Biochemist: How does a small helical protein grip a site where an exposed tryptophan and a few aliphatic side chains lie among glutamates and arginines? It has to cover the nonpolar surface while accommodating both kinds of charge. The target is a TlpA family protein disulfide reductase from Pseudaminobacter arsenicus: MVVCRHWLKPMAAALLLVSGATAAFSAELARWTGEPKPPLHLESLYHGRVSLDDHKGRAVLVHFFATWCEPCVEEMASLERLAVRRQGDELSILAIDVGEVDARVRNFFKRNPASFPVLLDRDRAVIKAWQVKALPSSFILDSNLVPVLFVERDVDWDDPSVNSALDELIKTLPRDDRRDVDKREADENDKPT

The starting minibinder has 88 residues: EFDEELEKEIEKLVKKLKKLAKNSSPKEKKKLKYFIEFYEFFKENYKRFRKRGKGGSGKKQYKRFQEYYEDIKEEFEEFLEELKEEQQ

Backbone model:
Amino acid sequence: MVVCRHWLKPMAAALLLVSGATAAFSAELARWTGEPKPPLHLESLYHGRVSLDDHKGRAVLVHFFATWCEPCVEEMASLERLAVRRQGDELSILAIDVGEVDARVRNFFKRNPASFPVLLDRDRAVIKAWQVKALPSSFILDSNLVPVLFVERDVDWDDPSVNSALDELIKTLPRDDRRDVDKREADENDKPT
Amino acid sequence: EFDEELEKEIEKLVKKLKKLAKNSSPKEKKKLKYFIEFYEFFKENYKRFRKRGKGGSGKKQYKRFQEYYEDIKEEFEEFLEELKEEQQ
Repeated sequence: MVVCRHWLKPMAAALLLVSGATAAFSAELARWTGEPKPPLHLESLYHGRVSLDDHKGRAVLVHFFATWCEPCVEEMASLERLAVRRQGDELSILAIDVGEVDARVRNFFKRNPASFPVLLDRDRAVIKAWQVKALPSSFILDSNLVPVLFVERDVDWDDPSVNSALDELIKTLPRDDRRDVDKREADENDKPT
Repeated sequence: EFDEELEKEIEKLVKKLKKLAKNSSPKEKKKLKYFIEFYEFFKENYKRFRKRGKGGSGKKQYKRFQEYYEDIKEEFEEFLEELKEEQQ
């Protein structure tokens, strides 16, 4: 009697955990092994002009979307929750609207507020330079703006395995960027008298 | 089917835009090229969404694509009227 109960519980629990977690994680994020991505510099909906280079020193999630893209819209809620959870942290989120008129994008975000910058790739030059063919698509860049992970479909950004991958990337960031106070003090000491 | 009709409609629109661009000024060609590239990109993502599709109830899962296409079609028709006036 004891042996049967013991065997059934561990096997059932292990099977469920392995099947569910592995399937969700392996389908969503892939290691980037391609070429570096070119810089981007775009007007944003509410944040002035934004340059990717201004985000060096942080991990960066570059997210391509459009308001006509049903999976993009369905994903937006979990992306916003990610942004709120990581506010003021080592992750920047840059959402790039592809080829839409400003008024449509503005009206969409009036009804669906976002805490992350929405950049306007009006002529689609950025998405072409990044060789992105599918929406939504996301790239996760390290602190040197080198792509590390990518996905060419919608993601549940609440998924524990996705968040574990982001946490591991953030752990590998240089700590020198977090010591701006120490750098200012060093600069003051170097001032000529 | 319903989703195939939208794709065919977009293809007809792109063909019409390409024909207009042949006889247009450099400024007009630039704006026409923007519409051509937009509609081709839109069509390809619509096809990918259908291909990914779950055998759903059709119309509802494509609602956002169709509504946006109709809105942009109105903007395109306004552009065509402007183009005809400039080409008199």

Structural biologist: All structures and outcomes here are computed, not measured. Each trial edits the binder and is compared with the parent sequence, the best design so far.

Biochemist: Is R52I+R64V+F65Y predicted to be better, worse or a tie?

Structural biologist: Worse. In the parent, R52 on helix 2 pairs with target D154, though it also lies near target R153. On helix 3, R64 pairs with target E70, and both R64 and F65 rest against target W68. The variant cannot be placed reliably. Removing the salt bridges may hurt, but so may the new hydroxyl.

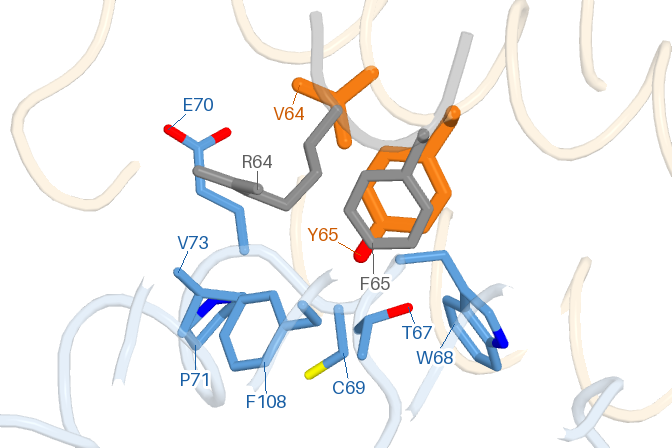
R64V and F65Y near target W68, E70 and V73, with old side chains gray, new ones orange and target residues blue. Each close-up shows one of several predicted models, with close polar atoms joined by dashes; the text follows the consensus of the predictions, so the two can differ.

Biochemist: Should we expect F38M+F41L to improve the binder?

Structural biologist: No, expect a steep decline. Both helix 2 rings touch target W68, and F41 also reaches target V98, R124, I127 and L135. No dependable binding mode emerges without them. Methionine and leucine are still hydrophobic, so shape probably matters at one or both positions.

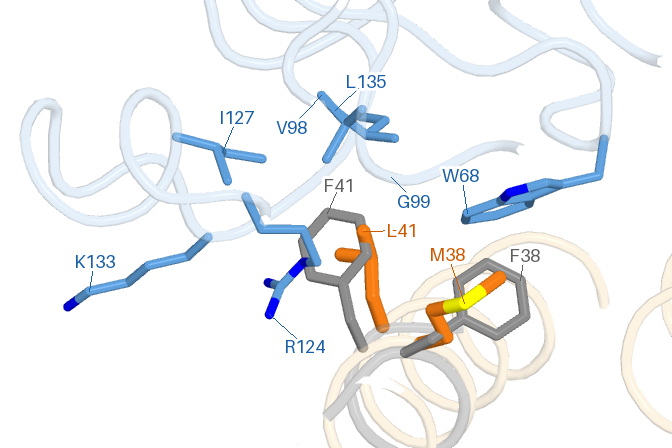
F38M and F41L beside target W68, V98, R124 and L135.

Biochemist: Does Y68E tend to improve or spoil predicted binding?

Structural biologist: It tends to spoil it. Binder Y68, on helix 3, lies against target W68 and R104 and hydrogen-bonds to target E100. The variant's position is uncertain, but glutamate plausibly gives up nonpolar cover and brings a like charge toward E100.

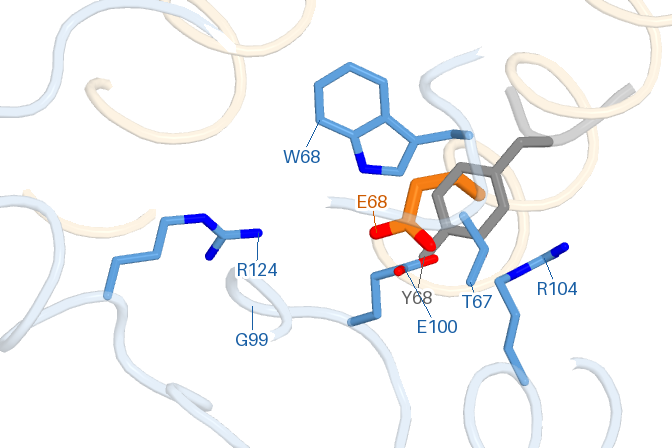
Y68E with target W68, E100 and R104.

Biochemist: With I72T, would the modelled complex be more or less stable?

Structural biologist: More stable, so this becomes the parent sequence. I72, on helix 3, only grazes target R104, and threonine makes no persistent contact. A backbone hydrogen bond with target R124 passes from binder E37 to Y34, and binder F41 leaves target V98. These changes do not clearly explain the gain.

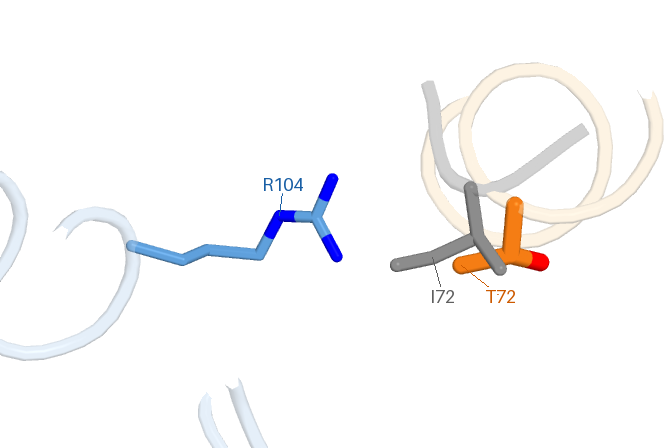
I72T next to target R104.

Biochemist: Is Y34Q+F35Y predicted to strengthen or weaken binding?

Structural biologist: To strengthen it, and both helix 2 edits are kept. Q34 retains the backbone hydrogen bond with target R124, but loses tyrosine's packing against target D123 and R124 and its bond to the target R122 backbone. Neither ring at binder position 35 makes lasting contact, so the source of the benefit is unclear.

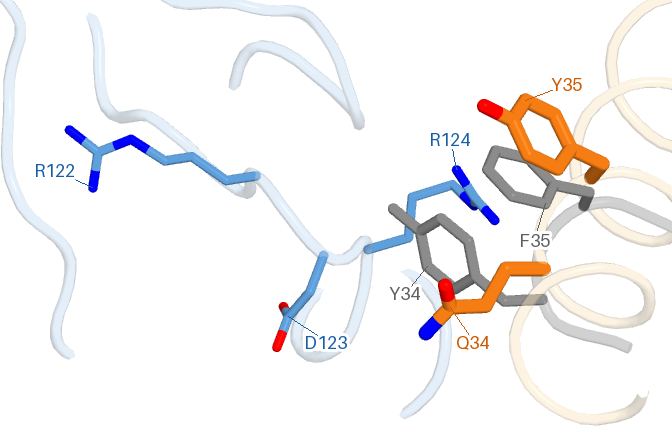
Y34Q and F35Y with target R122, D123 and R124.

Biochemist: What happens to predicted affinity with N45L+G58V?

Structural biologist: It falls sharply, and the binder has no convincing placement. N45, on helix 2, sits against target W68, A134 and L135 and hydrogen-bonds to the L135 backbone, which a leucine side chain cannot do. G58 has no regular target partner, though valine there might disturb helix 3. Either edit could be responsible.

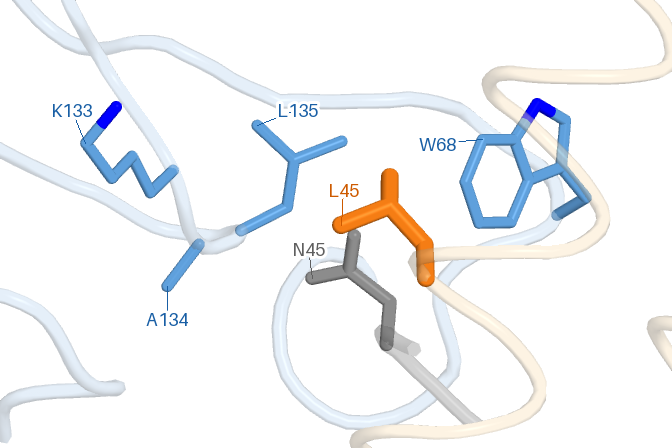
N45L among target W68, A134 and L135.

Biochemist: How would you tag the prediction for F38V: better, worse or tie?

Structural biologist: Worse. F38 lies against target W68 and R124, whereas valine meets target E100 and V101 as the binder shifts. Binder Y35 gains target V101 and F41 trades partners, but E37 loses its salt bridge to target K128. The smaller side chain probably leaves the tryptophan less well covered.

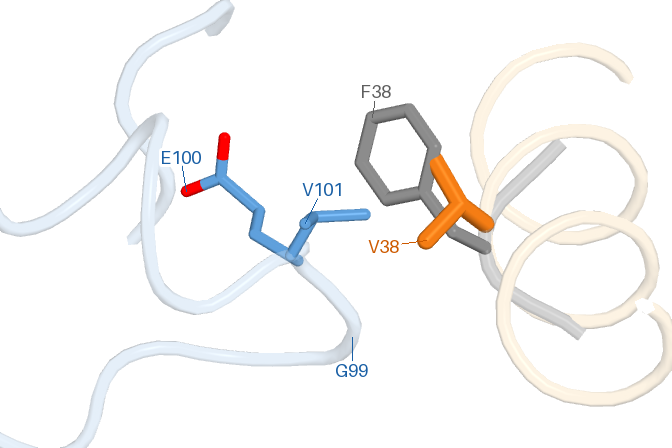
F38V near target G99, E100 and V101, with the old binder laid onto the new pose.

Biochemist: If we introduce F41Y+F49L+D71N, should we expect improvement?

Structural biologist: No, expect a large decline, with no trustworthy arrangement of the complex. The edits add a hydroxyl where F41 meets target W68, I127 and L135, remove a helix 2 ring from target E70 and P71, and neutralize a helix 3 partner of target R104. Each could be costly, and this trial cannot separate them.

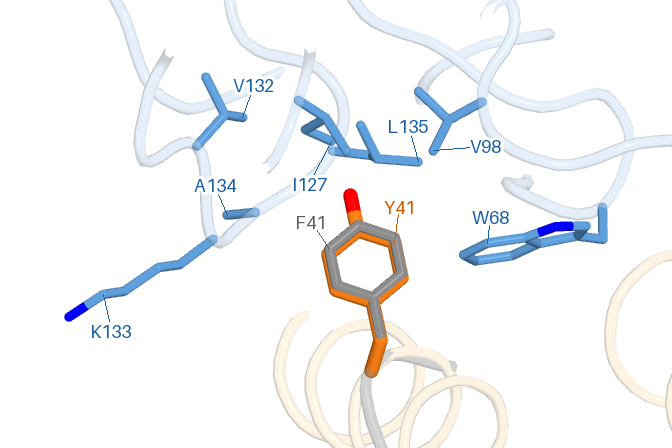
F41Y near target W68, I127 and L135, with the variant laid onto the earlier design's pose.

Biochemist: Does E37N+Y68V+E82K tend to help or spoil modelled binding?

Structural biologist: It tends to help, and all three edits carry forward. N37, on helix 2, gives up the salt bridge to target K128 and merely brushes target R122, D123 and R124. V68 still touches target W68 and R104, suggesting that a smaller nonpolar group can serve where glutamate fares poorly. Position 82, on helix 3, stays out of steady contact. The binder also shifts: Y35 gains target V101, F38 gains target E100, and F41 exchanges target I127 and K133 for V98.

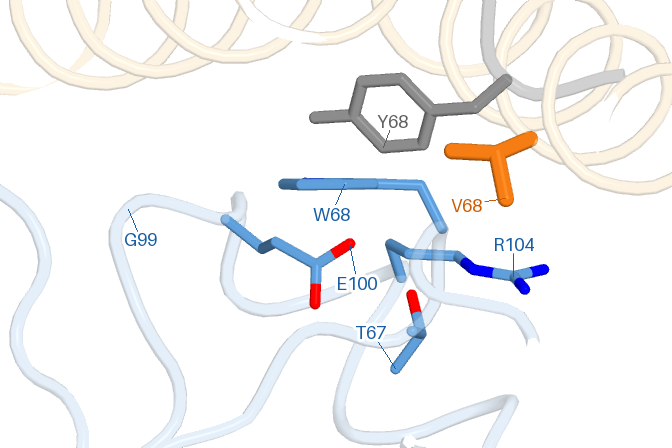
Y68V beside target W68, E100 and R104.

Biochemist: Would the reversal N37E make the predicted complex more or less stable?

Structural biologist: Much less stable. Glutamate replaces asparagine's glancing contacts with a salt bridge to target R124, so the contacts do not explain the loss. The comparison does show that N37 is favored in this background.

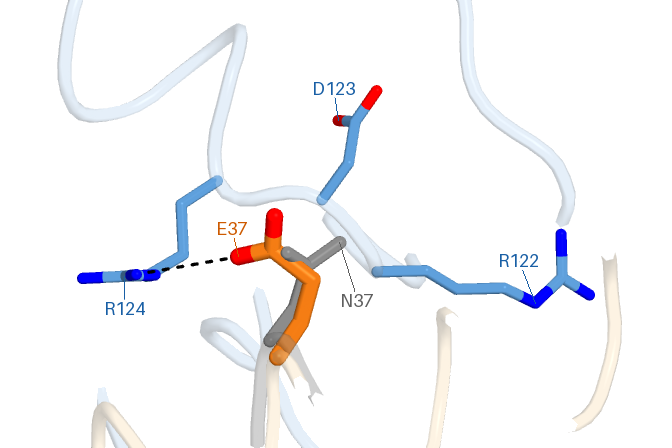
N37E with target R122, D123 and R124.

Biochemist: Is Q61D+F65H+E67D expected to strengthen or weaken binding?

Structural biologist: To weaken it greatly, leaving the binder's position unresolved. On helix 3, Q61 hydrogen-bonds to the backbone of target W68 and E70, F65 leans on that tryptophan, and E67 skims target R104. Aspartate at 61 lacks glutamine's reach and donor group, while histidine makes 65 more polar. Either might contribute.

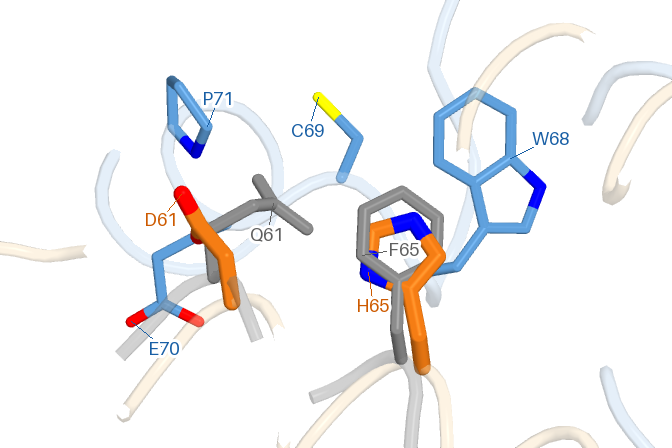
Q61D and F65H along target W68, C69, E70 and P71.

Biochemist: Describe the change in predicted affinity from Q34L.

Structural biologist: It holds about steady, and the parent sequence keeps Q34. Glutamine now rests against target R122, and leucine does likewise, so the amide seems dispensable here.

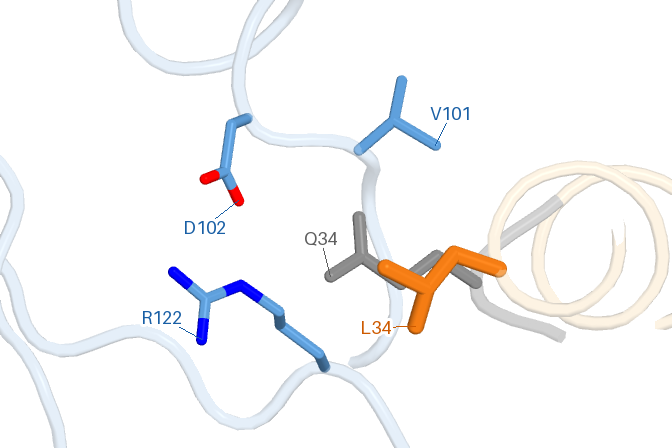
Q34L near target V101, D102 and R122.

Biochemist: Better, worse or tie for F41I?

Structural biologist: Predicted worse. Phenylalanine spans target W68, V98, R124 and L135, while isoleucine keeps only R124. This single edit suggests that the broad ring reaches nonpolar surface that a shorter, branched chain misses.

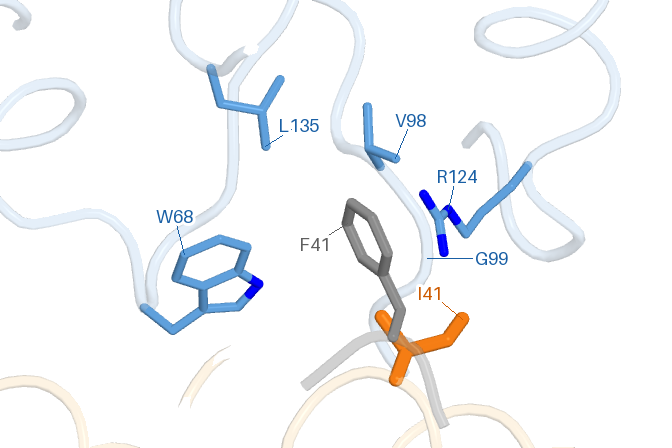
F41I among target W68, V98, R124 and L135.

Biochemist: Should we expect a gain from E67P+E75D?

Structural biologist: No, expect a large drop. In the parent, E67 is at the fringe of target R104 and E75 touches target A103; the variant gives no reliable complex. Proline lacks a backbone NH and may disrupt helix 3, which carries both positions, though shortening residue 75 could also matter.

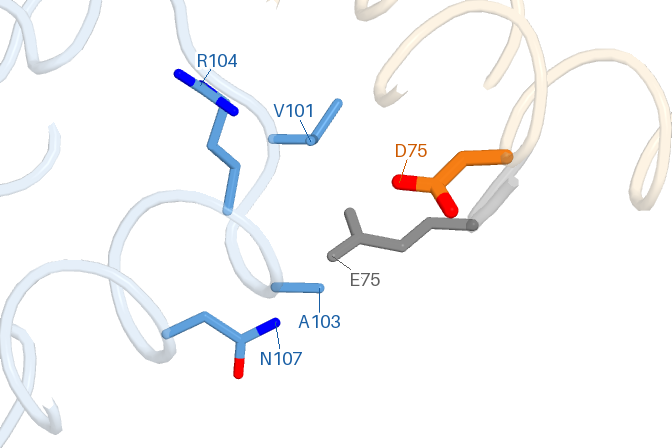
E75D near target A103, R104 and N107.

Biochemist: Does N45V+D71E+E75L tend to improve or spoil computed binding?

Structural biologist: It tends to improve it, and the edits are kept. V45 touches target W68, as does N45, which in this parent no longer bonds to target L135. The longer E71 retains the salt bridge to target R104 and adds target R111. L75 extends its position's packing from target A103 to R104. Binder Q34 gains a hydrogen bond to the target D102 backbone, while V68 and T72 leave target R104. Better reach and nonpolar cover may help, but no edit can take sole credit.

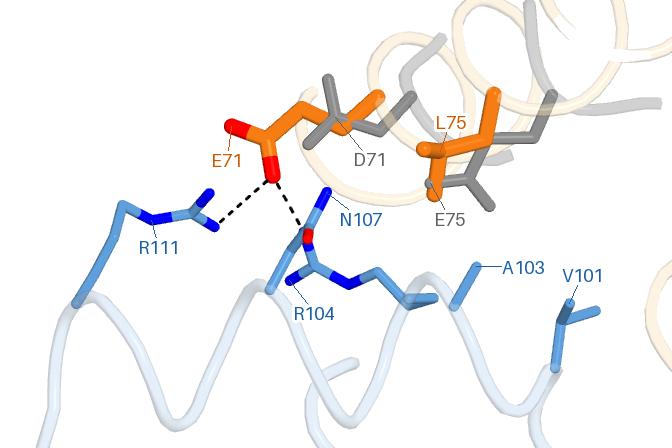
D71E and E75L with target A103, R104 and R111.

Biochemist: Which design is best overall?

Structural biologist: That one, carrying Y34Q+F35Y+E37N+N45V+Y68V+D71E+I72T+E75L+E82K. It is predicted to be far better than the start, with a confidently modelled interface: EFDEELEKEIEKLVKKLKKLAKNSSPKEKKKLKQYINFYEFFKEVYKRFRKRGKGGSGKKQYKRFQEVYEETKELFEEFLEKLKEEQQ

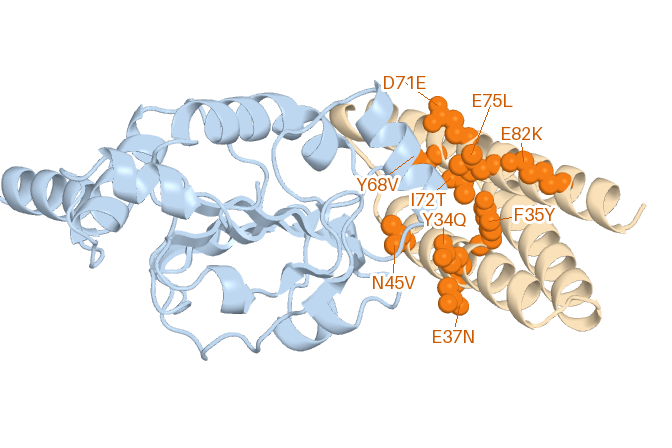
The final complex, with the target pale blue, the binder pale orange and side chains that differ from the start as orange spheres.

Biochemist: So what does this target want from a binder?

Structural biologist: The predictions favor a nonpolar cradle for target W68, built from binder F41, F42, V45, F65 and V68, with Y35 and F38 covering target V101. Single edits support phenylalanine at 38 and 41, asparagine at 37 and threonine at 72. Around that core, binder Q61 bonds to the target backbone, K60 and R64 pair with target E74 and E70, E71 meets target R104 and R111, and L75 covers target A103, although none of these is tested alone.

The predictions disfavor smaller branched chains at binder 38 or 41, glutamate at 68 and, in the shifted arrangement, glutamate at 37. Proline within helix 3 is probably best avoided too. An added salt bridge is not enough by itself to make a better design.